Side-chain changes in an antibody Fv designed against bacterial lumazine synthase

Target, 6,7-dimethyl-8-ribityllumazine synthase: MAVSNLIQPRSRVFAGKRTFTIVASQFNAPYVQGLVNHLTEELRRLAPHGAITLHQVPGAFEIPVVVRELAAKKKADAIIAMAVILKGRTNHAEHLGRSVTDALQRIAVDHGVPVINTVLCLDNETQARERCLQDKINRGTEAARAAVEIASVMSELRRK

Starting Fv: VH: QVQLVQSGAEVKKPGSSVKVSCKASGYTFTDIASNWVRQAPGQGLEYLGIIYPRTGYTNYNEKFKGRVTITADKSTSTAYMELSSLRSEDTAVYYCARDYSSPKSLILAIEVWGQGTMVTVSS VL: DVVMTQSPLSLPVTLGQPASISCRSSQSVDPRVINNGLYWFQQRPGQSPRRLIYQISNRASGVPDRFSGSGSGTDFTLKISRVEAEDVGVYYCMQELGNHRTFGQGTKLEIK

Computed backbone of the complex, before any changes:
């Protein structure tokens, strides 16, 4: 929130065609489904003529390899990675989240395809409800806005 | 249990407007899109439009754009469809219907229908 | 924009015999694309419609296994393996494409 206030977001409907591709973990399915539902609802509002495709994977660890294959094909205007990792008694969830984040950033830079990272590492189910199911600070909605904006930025950069 | 209960039958004169309500229960109204469909006597189903109550976003069948308005009241979990400049060919049963969602499946189109509201337009 | 064409529009069937209803769309159905799906609905006399089939071939909850859906691209079929008396009604295909939803004209199934 505070960082985004430096550049005010614009809520604009893009009338042309875009392709958005989701790679979603099947682990913690109700929360990931909430992310996907909020994402797709907002994408339909912001890019009503866009195509939205979905690829489901077993867990967060399997997301980067699928994103890499999709990025190499260069068909998506943005790829959205979605997972929910709930922390246990150890720091394994944070380590997994960092590892996936690092891989996704490398893929995006190497292939020149935007990858929106919504692989969430959360403390508990209260956070998961707030971030994935409820409206106020929903990360799926935020991912849609980022995906449409970065797709427009990339499109403008490539016009010349 | 999921229920959609619509307002009662109406008789209207040409040129007037009608507003049909659809009260939802048994699910979180703001999570699921509401649809409106009509059926003239002896005819097929005709789609009118959709509302996403969370955002208020609507999309209408082009045939009815300019005459149909779909709204939602989140505090009462009620969707509304208003049709203006009524003509005799607008005589129909008007249905609300909600999409489907479950913990293990994607949102799917139109699963649960209301009981229908007969709107008769006669001079 | 989307045009859905059903055939036949009237389908008289003998009890216990199979029935087949065709649906053609002017726009291709791609099940990998969210909000690009093909659905079948049943409307019994005097009742609201109910969903039979979603995403081309998946039966909705409570729908008997004698109903099946198939097809790809622009051509789709609803089959009833053995028609029963309670199957009388009108059957509609529908395509969801983005925020648009378009019904076919309907096929009236009757018992001979």
């Amino acid at each position: 929130m505070a960082v985004s206030n430096l550049i005010q977001p614009r809520s604009r409907v893009f009338a042309g065609k875009r392709t958005f591709t989701i790679v979603a973990s099947q682990f913690n399915a109700p929360y990931v489904q909430g992310l996907v539902n909020h994402l797709t609802e907002e994408l339909r509002r912001l890019a009503p003529h866009g195509a939205i495709t979905l690829h489901q994977v077993p867990g967060a660890f399997e997301i980067p390899v699928v994103v890499r294959e999709l990025a190499a094909k260069k068909k998506a205007d943005a790829i959205i990675a979605m997972a929910v990792i709930l922390k246990g008694r150890t720091n394994h969830a944070e380590h997994l989240g960092r590892s996936v984040t690092d891989a996704l950033q490398r893929i995006a830079v190497d292939h020149g395809v935007p990858v929106i990272n919504t692989v969430l590492c959360l403390d508990n189910e209260t956070q998961a409800r707030e971030r994935c199911l409820q409206d106020k600070i929903n990360r799926g909605t935020e991912a849609a806005r980022a995906a449409v904006e970065i797709a427009s930025v990339m499109s403008e950069l490539r016009r010349k | 249990q999921v229920q959609l209960v619509q307002s009662g039958a109406e008789v209207k004169k040409p040129g007037s407007s009608v507003k049909v309500s659809c009260k939802a229960s048994g699910y979180t109204f703001t999570d699921i899109a509401s649809n409106w469909v009509r059926q003239a006597p002896g005819q097929g189903l005709e789609y009118l439009g959709i509302i996403y109550p969370r955002t208020g976003y609507t999309n209408y069948n082009e045939k009815f754009k300019g005459r149909v308005t779909i709204t939602a009241d989140k505090s009462t979990s009620t969707a509304y469809m208003e049709l203006s400049s009524l003509r005799s060919e607008d005589t129909a049963v008007y249905y609300c219907a909600r999409d489907y969602s479950s913990p293990k499946s994607l949102i799917l189109a139109i699963e649960v229908w209301g009981q229908g509201t007969m709107v008769t337009v006669s001079s | 924009d989307v045009v859905m064409t059903q055939s036949p529009l009237s389908l008289p069937v003998t009890l216990g015999q199979p029935a087949s209803i065709s649906c053609r769309s002017s726009q291709s159905v791609d099940p990998r694309v969210i909000n690009n799906g093909l659905y079948w609905f049943q409307q019994r006399p005097g009742q609201s419609p109910r969903r039979l089939i979603y995403q081309i071939s998946n039966r909705a909850s409570g729908v008997p296994d004698r109903f099946s859906g198939s097809g790809s691209g622009t051509d789709f079929t609803l089959k009833i393996s053995r028609v029963e008396a309670e199957d009388v009604g009108v059957y509609y295909c529908m395509q969801e494409l983005g925020n648009h939803r378009t019904f076919g004209q309907g096929t009236k199934l009757e018992i001979k």

The site included a target helix bearing His38, Glu41, Arg44 and Arg45, a strand bearing Ile52 and Leu54, and loop residue Asp135. Initially, heavy-chain CDR-H2 faced the helix, CDR-H3 reached Leu54, light-chain CDR-L1 paired with the strand, and CDR-L3 approached Arg44. Numbering was sequential along each chain, without an antibody scheme. All structures and shifts in binding were predicted, not measured.

1. Heavy-chain A109Y replaced a CDR-H3 alanine with no stable target contact. Predicted binding went up, and this variant became the working design. Tyr109 also lacked stable contact, but heavy-chain Leu106 reached target Gln56, and light-chain Asn35 traded its hydrogen bond to target Arg44 for bonds to the Gly50 and Ile52 backbone. The benefit was probably indirect, through loop positioning.

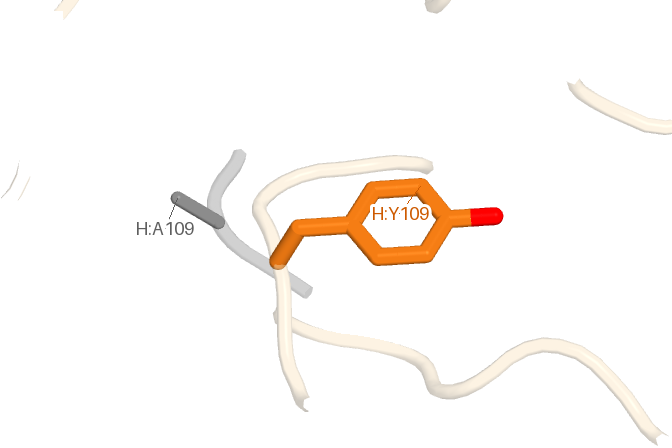
Heavy-chain A109Y, with the old side chain gray and the new orange; target residues, blue in other close-ups, were too distant to draw. Throughout, dashed lines are the polar contacts of just the one model drawn; only those that persist from model to model count as bonds in the text.

2. Light-chain R32D replaced a CDR-L1 arginine whose backbone hydrogen-bonded to that of target Leu54. Modelled binding improved, and the change was kept. Asp32 only grazed the strand, while the light-chain Gly98 backbone gained a hydrogen bond to target Arg44 and heavy-chain Tyr52 switched from bonding to packing with that arginine. The gain may have come from this rearrangement.

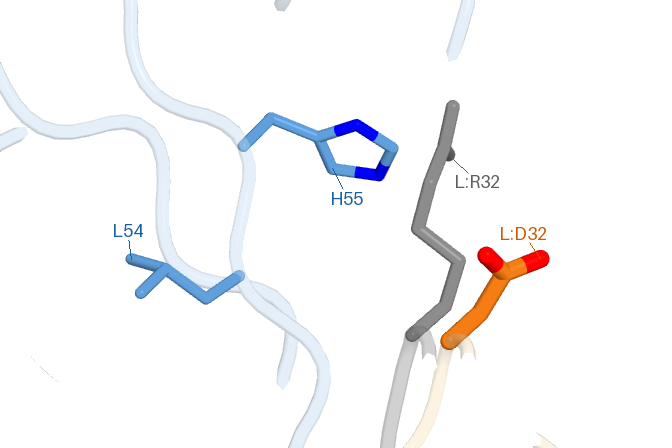
Light-chain R32D beside target Leu54 and His55.

3. Heavy-chain R54Y+Y57H+L106H altered CDR-H2 and CDR-H3. Arg54 had formed salt bridges with target Glu41 and Asp135 and a hydrogen bond with His38; Tyr57 had rested on target Arg45, and Leu106 on target Gln33, Val36, Leu54 and Gln56. Predicted target engagement fell sharply, and the variant was discarded. No reliable pose emerged. Lost charge pairing and lost nonpolar packing were plausible causes but could not be separated.

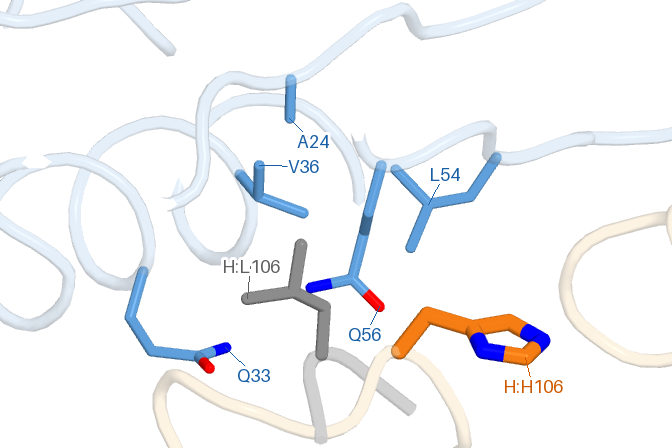
Heavy-chain L106H, overlaid on the earlier pose, with target Gln33, Val36, Leu54 and Gln56.

4. Light-chain I34D replaced a CDR-L1 isoleucine that lay against target Ile52 and paired with its backbone. Relative to the working design, the computed association was much weaker. The variant could not be placed with confidence; a carboxylate beside a nonpolar side chain probably disrupted the pairing.

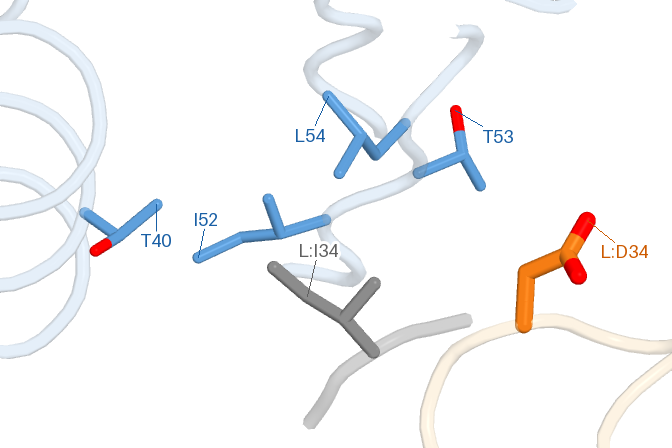
Light-chain I34D, overlaid on the earlier pose, with target Thr40, Ile52, Thr53 and Leu54.

5. Light-chain E96Y removed a CDR-L3 glutamate that formed a salt bridge with target Arg44. Introducing it greatly decreased predicted affinity. The binding geometry became uncertain. Neutral tyrosine presumably could not balance Arg44, which also lay near the positive charge of light-chain Arg101.

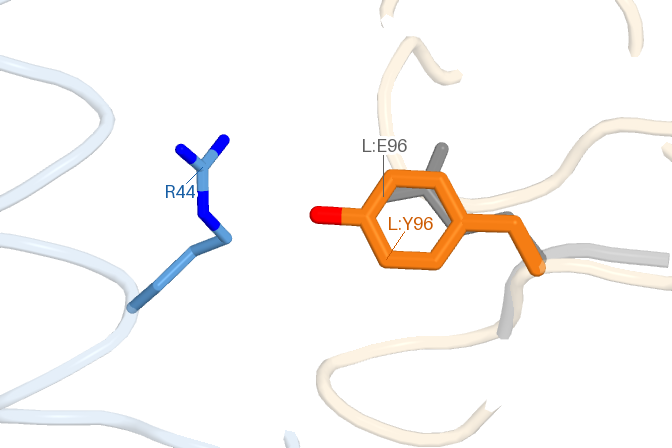
Light-chain E96Y beside target Arg44.

6. Light-chain D32V replaced the aspartate that skimmed target Ile52, Thr53 and Leu54. Predicted binding dropped steeply. Val32 packed against target Thr53, so the contacts did not explain the loss; aspartate may have better suited the loop's shape or solvation.

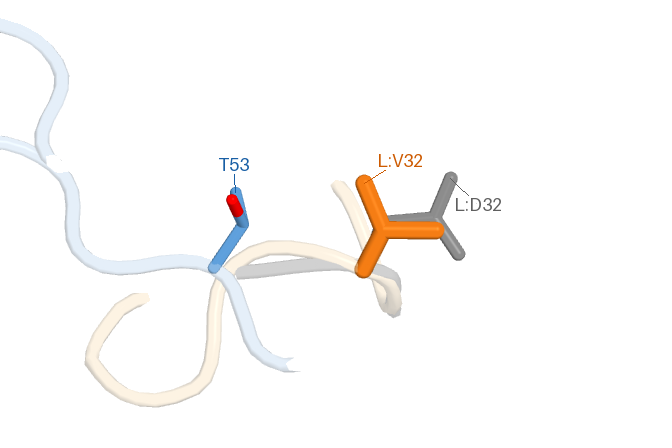
Light-chain D32V beside target Thr53.

7. Heavy-chain Y57H, made alone, replaced the CDR-H2 tyrosine lying against target Arg45. Modelled binding weakened greatly. His57 still touched Arg45, but its smaller, less electron-rich ring was probably a poorer partner for arginine.

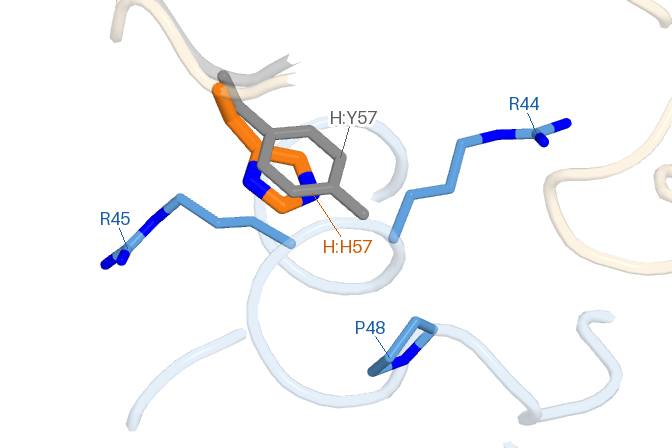
Heavy-chain Y57H with target Arg44, Arg45 and Pro48.

8. Heavy-chain L108Y replaced a CDR-H3 leucine without persistent target contact. Computed engagement was reduced, and leucine was retained. Tyr108 gained a hydrogen bond to target Asn37, which perhaps failed to repay the cost of accommodating the larger ring.

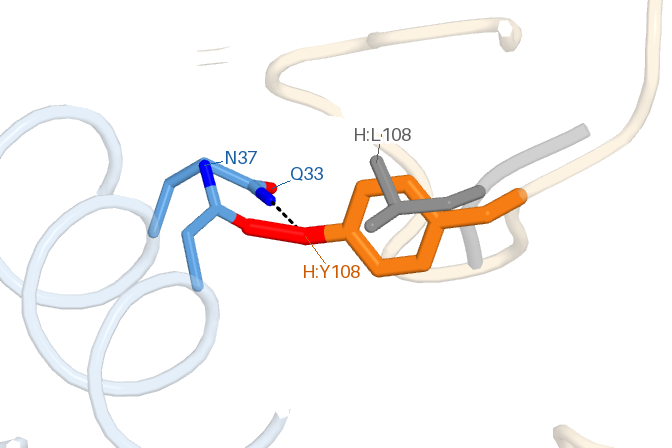
Heavy-chain L108Y with target Gln33 and Asn37.

9. Heavy-chain R54H+S105T was combined with light-chain V33F. Arg54 had engaged target His38, Glu41 and Asp135, Ser105 had brushed target Gln33, and Val33 had touched target Ala51. The predicted association was far weaker than the working design's. Light-chain Phe33 packed broadly across the target helix and strand, but neighboring Ile34 and Asn35 lost their hydrogen bonds to the target backbone. Heavy-chain His54 made hydrogen bonds but no salt bridges. Either loss could have outweighed the added packing.

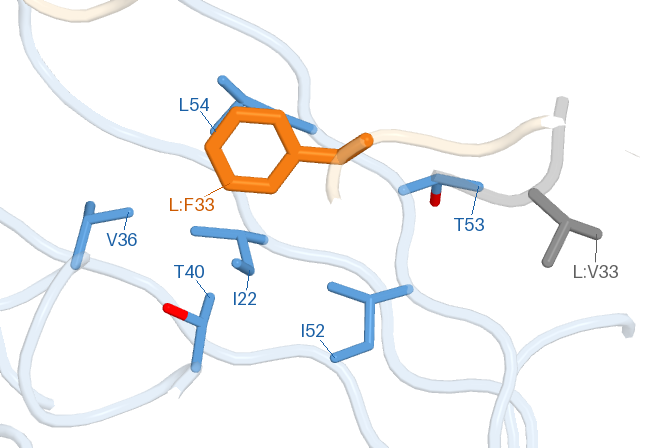
Light-chain V33F, with the earlier binder overlaid, among target Ile22, Val36, Thr40, Ile52 and Leu54.

10. Heavy-chain I32L+T55S was combined with light-chain N36L. Only Thr55 had steadily touched the target, at Arg45. The changes increased predicted affinity, and all entered the working design. Light-chain Leu36 met target Phe14, heavy-chain Ser55 grazed target Glu41 and Arg45, and heavy-chain Leu32 made no lasting contact. The new hydrophobic contact was a plausible cause, although no variant isolated it.

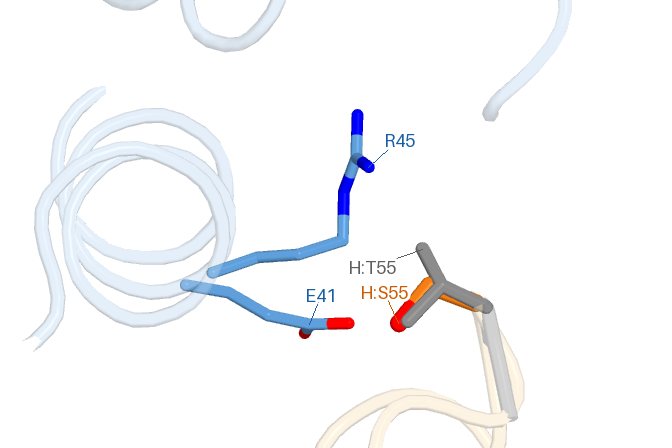
Heavy-chain T55S, with the earlier binder overlaid, beside target Glu41 and Arg45.

11. Light-chain N35S shortened the CDR-L1 side chain that hydrogen-bonded to the backbone of target Gly50 and Ile52. Predicted binding was sharply down. Ser35 kept the Ile52 bond but lost that to Gly50, and light-chain Gly98 lost its bond to target Arg44. Serine was probably too short to span both backbone sites.

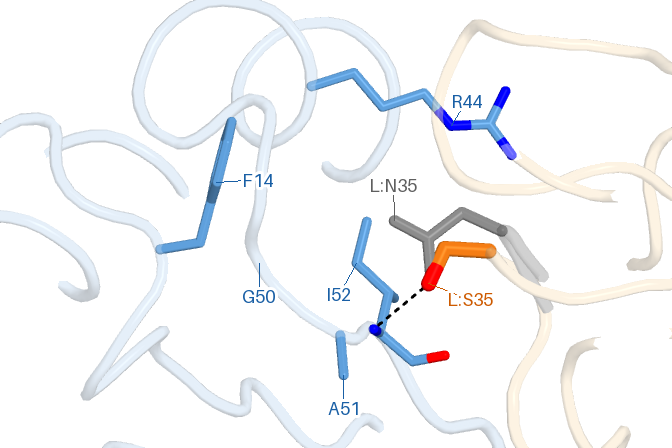
Light-chain N35S with target Phe14, Arg44, Gly50, Ala51 and Ile52.

12. Light-chain L97S replaced a CDR-L3 leucine resting on target Val13 and Phe14. Modelled binding was essentially unchanged, and leucine stayed. Ser97 made no stable contact, suggesting that the leucine's packing contributed little.

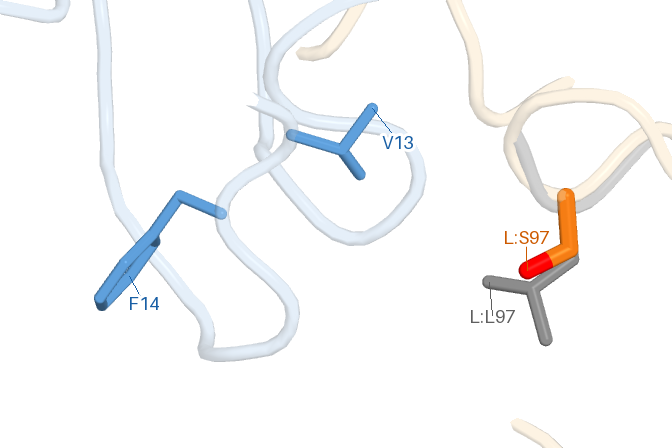
Light-chain L97S beside target Val13 and Phe14.

13. Heavy-chain Y57W was combined with light-chain V33N+N99D. The old residues had contacted target Arg45, Ala51 and the Arg44 backbone, respectively. The predicted effect on engagement was a large reduction. The pose shifted: heavy-chain Trp57 stayed on Arg45, light-chain Asn33 gained a hydrogen bond to the target Ile52 backbone while light-chain Asn35 lost its own, and light-chain Asp99 scarcely reached Arg44. Disturbed backbone bonding may have mattered, but no single change could be blamed.

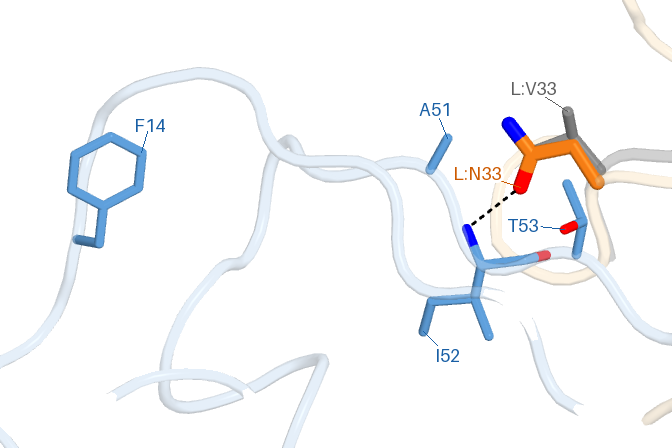
Light-chain V33N with target Phe14, Ala51, Ile52 and Thr53.

14. Heavy-chain Y57D put an acid in place of the ring against target Arg45. The change greatly weakened the computed association. No dependable pose was found despite the opposite charges, suggesting that this position needed a broad ring face more than a counterion.

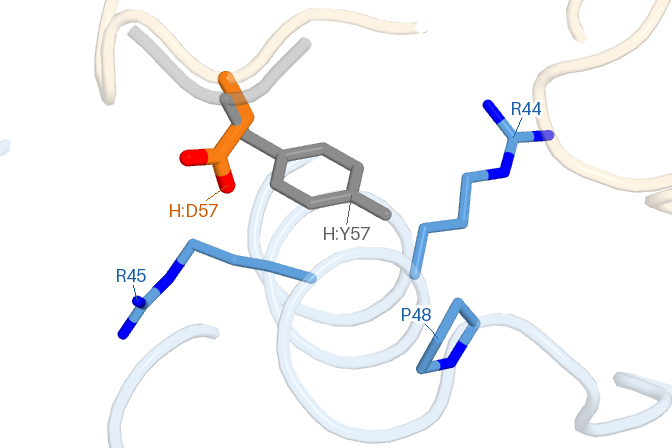
Heavy-chain Y57D with target Arg44, Arg45 and Pro48.

15. Light-chain D32Y put a ring where aspartate lightly touched target Ile52, Thr53 and Leu54. Introducing it decreased predicted affinity by a large margin. Tyr32 paired with the target Leu54 backbone and packed against His55, gains that left the loss unexplained. With the arginine and valine results, this suggested a preference for a small acidic residue.

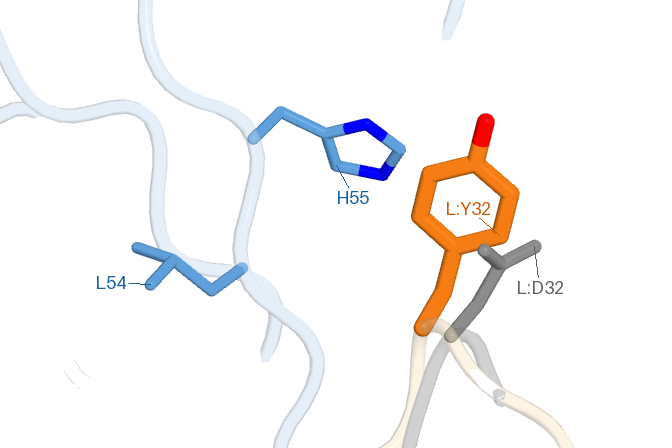
Light-chain D32Y beside target Leu54 and His55.

16. Heavy-chain Y57H again replaced the tyrosine on target Arg45, now alongside the changes of variant 10. Predicted binding went far down. His57 kept the contact, but hydrogen bonds from heavy-chain Arg54 to target His38 and from light-chain Gly98 to target Arg44 disappeared. Tyrosine may therefore have helped seat the surrounding loops.

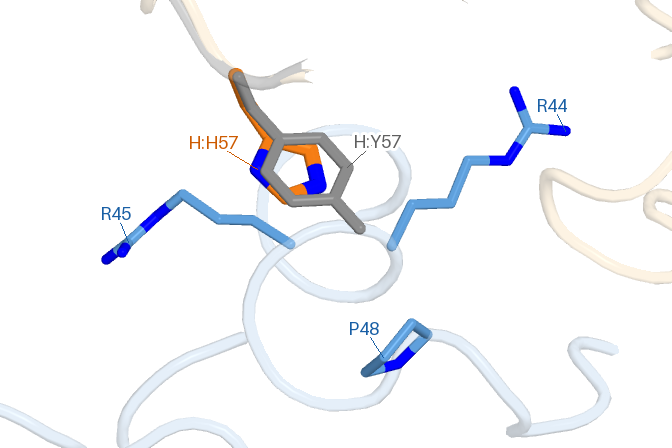
Heavy-chain Y57H near target Arg44, Arg45 and Pro48.

17. Light-chain Q27M replaced a CDR-L1 glutamine with no lasting target contact. Modelled binding stayed about level, and the change was not adopted. Met27 likewise made none, consistent with a position outside the interface.

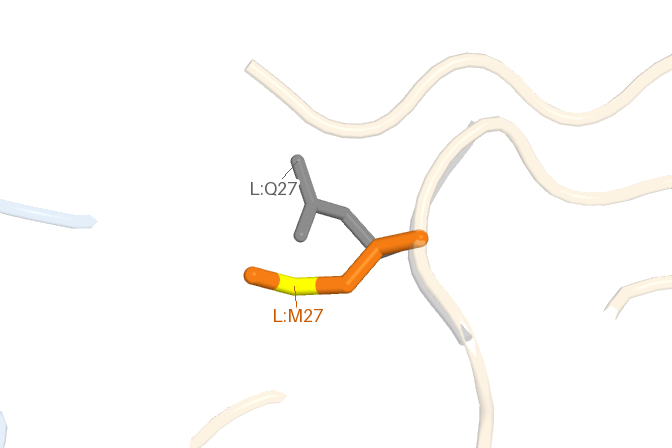
Light-chain Q27M, with the earlier binder overlaid and no target residue near enough to draw.

The best design was variant 10, carrying heavy-chain I32L+T55S+A109Y and light-chain R32D+N36L. It was predicted to bind far better than the starting Fv, with a confidently modelled interface.

Final Fv: VH: QVQLVQSGAEVKKPGSSVKVSCKASGYTFTDLASNWVRQAPGQGLEYLGIIYPRSGYTNYNEKFKGRVTITADKSTSTAYMELSSLRSEDTAVYYCARDYSSPKSLILYIEVWGQGTMVTVSS VL: DVVMTQSPLSLPVTLGQPASISCRSSQSVDPDVINLGLYWFQQRPGQSPRRLIYQISNRASGVPDRFSGSGSGTDFTLKISRVEAEDVGVYYCMQELGNHRTFGQGTKLEIK

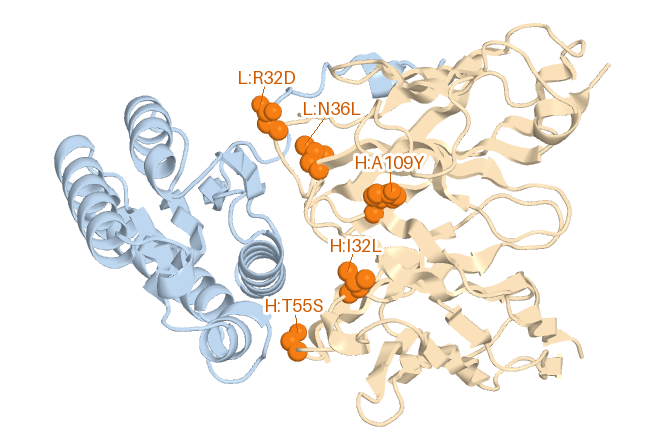
The final complex, with the target pale blue, the binder pale orange and side chains differing from the start as orange spheres.

Along the target helix, the predictions favored an acid at light-chain 96 for target Arg44 and tyrosine at heavy-chain 57 for target Arg45. Heavy-chain Arg54, bridging target Glu41 and Asp135, and nonpolar heavy-chain Leu106, against target Val36 and Leu54, also appeared important, although neither was changed alone. Along the strand, they favored hydrophobic light-chain Ile34 against target Ile52 and the light-chain Asn35 amide spanning the target Gly50 and Ile52 backbone. Light-chain Asp32 and heavy-chain Tyr109 helped with little or no direct contact, and light-chain Leu36 on target Phe14 possibly contributed. The predictions disfavored histidine or aspartate at heavy-chain 57 and, in the light chain, an acid at 34, a shorter side chain at 35, tyrosine at 96, and valine or tyrosine at 32. Added contacts alone did not reliably improve predicted binding.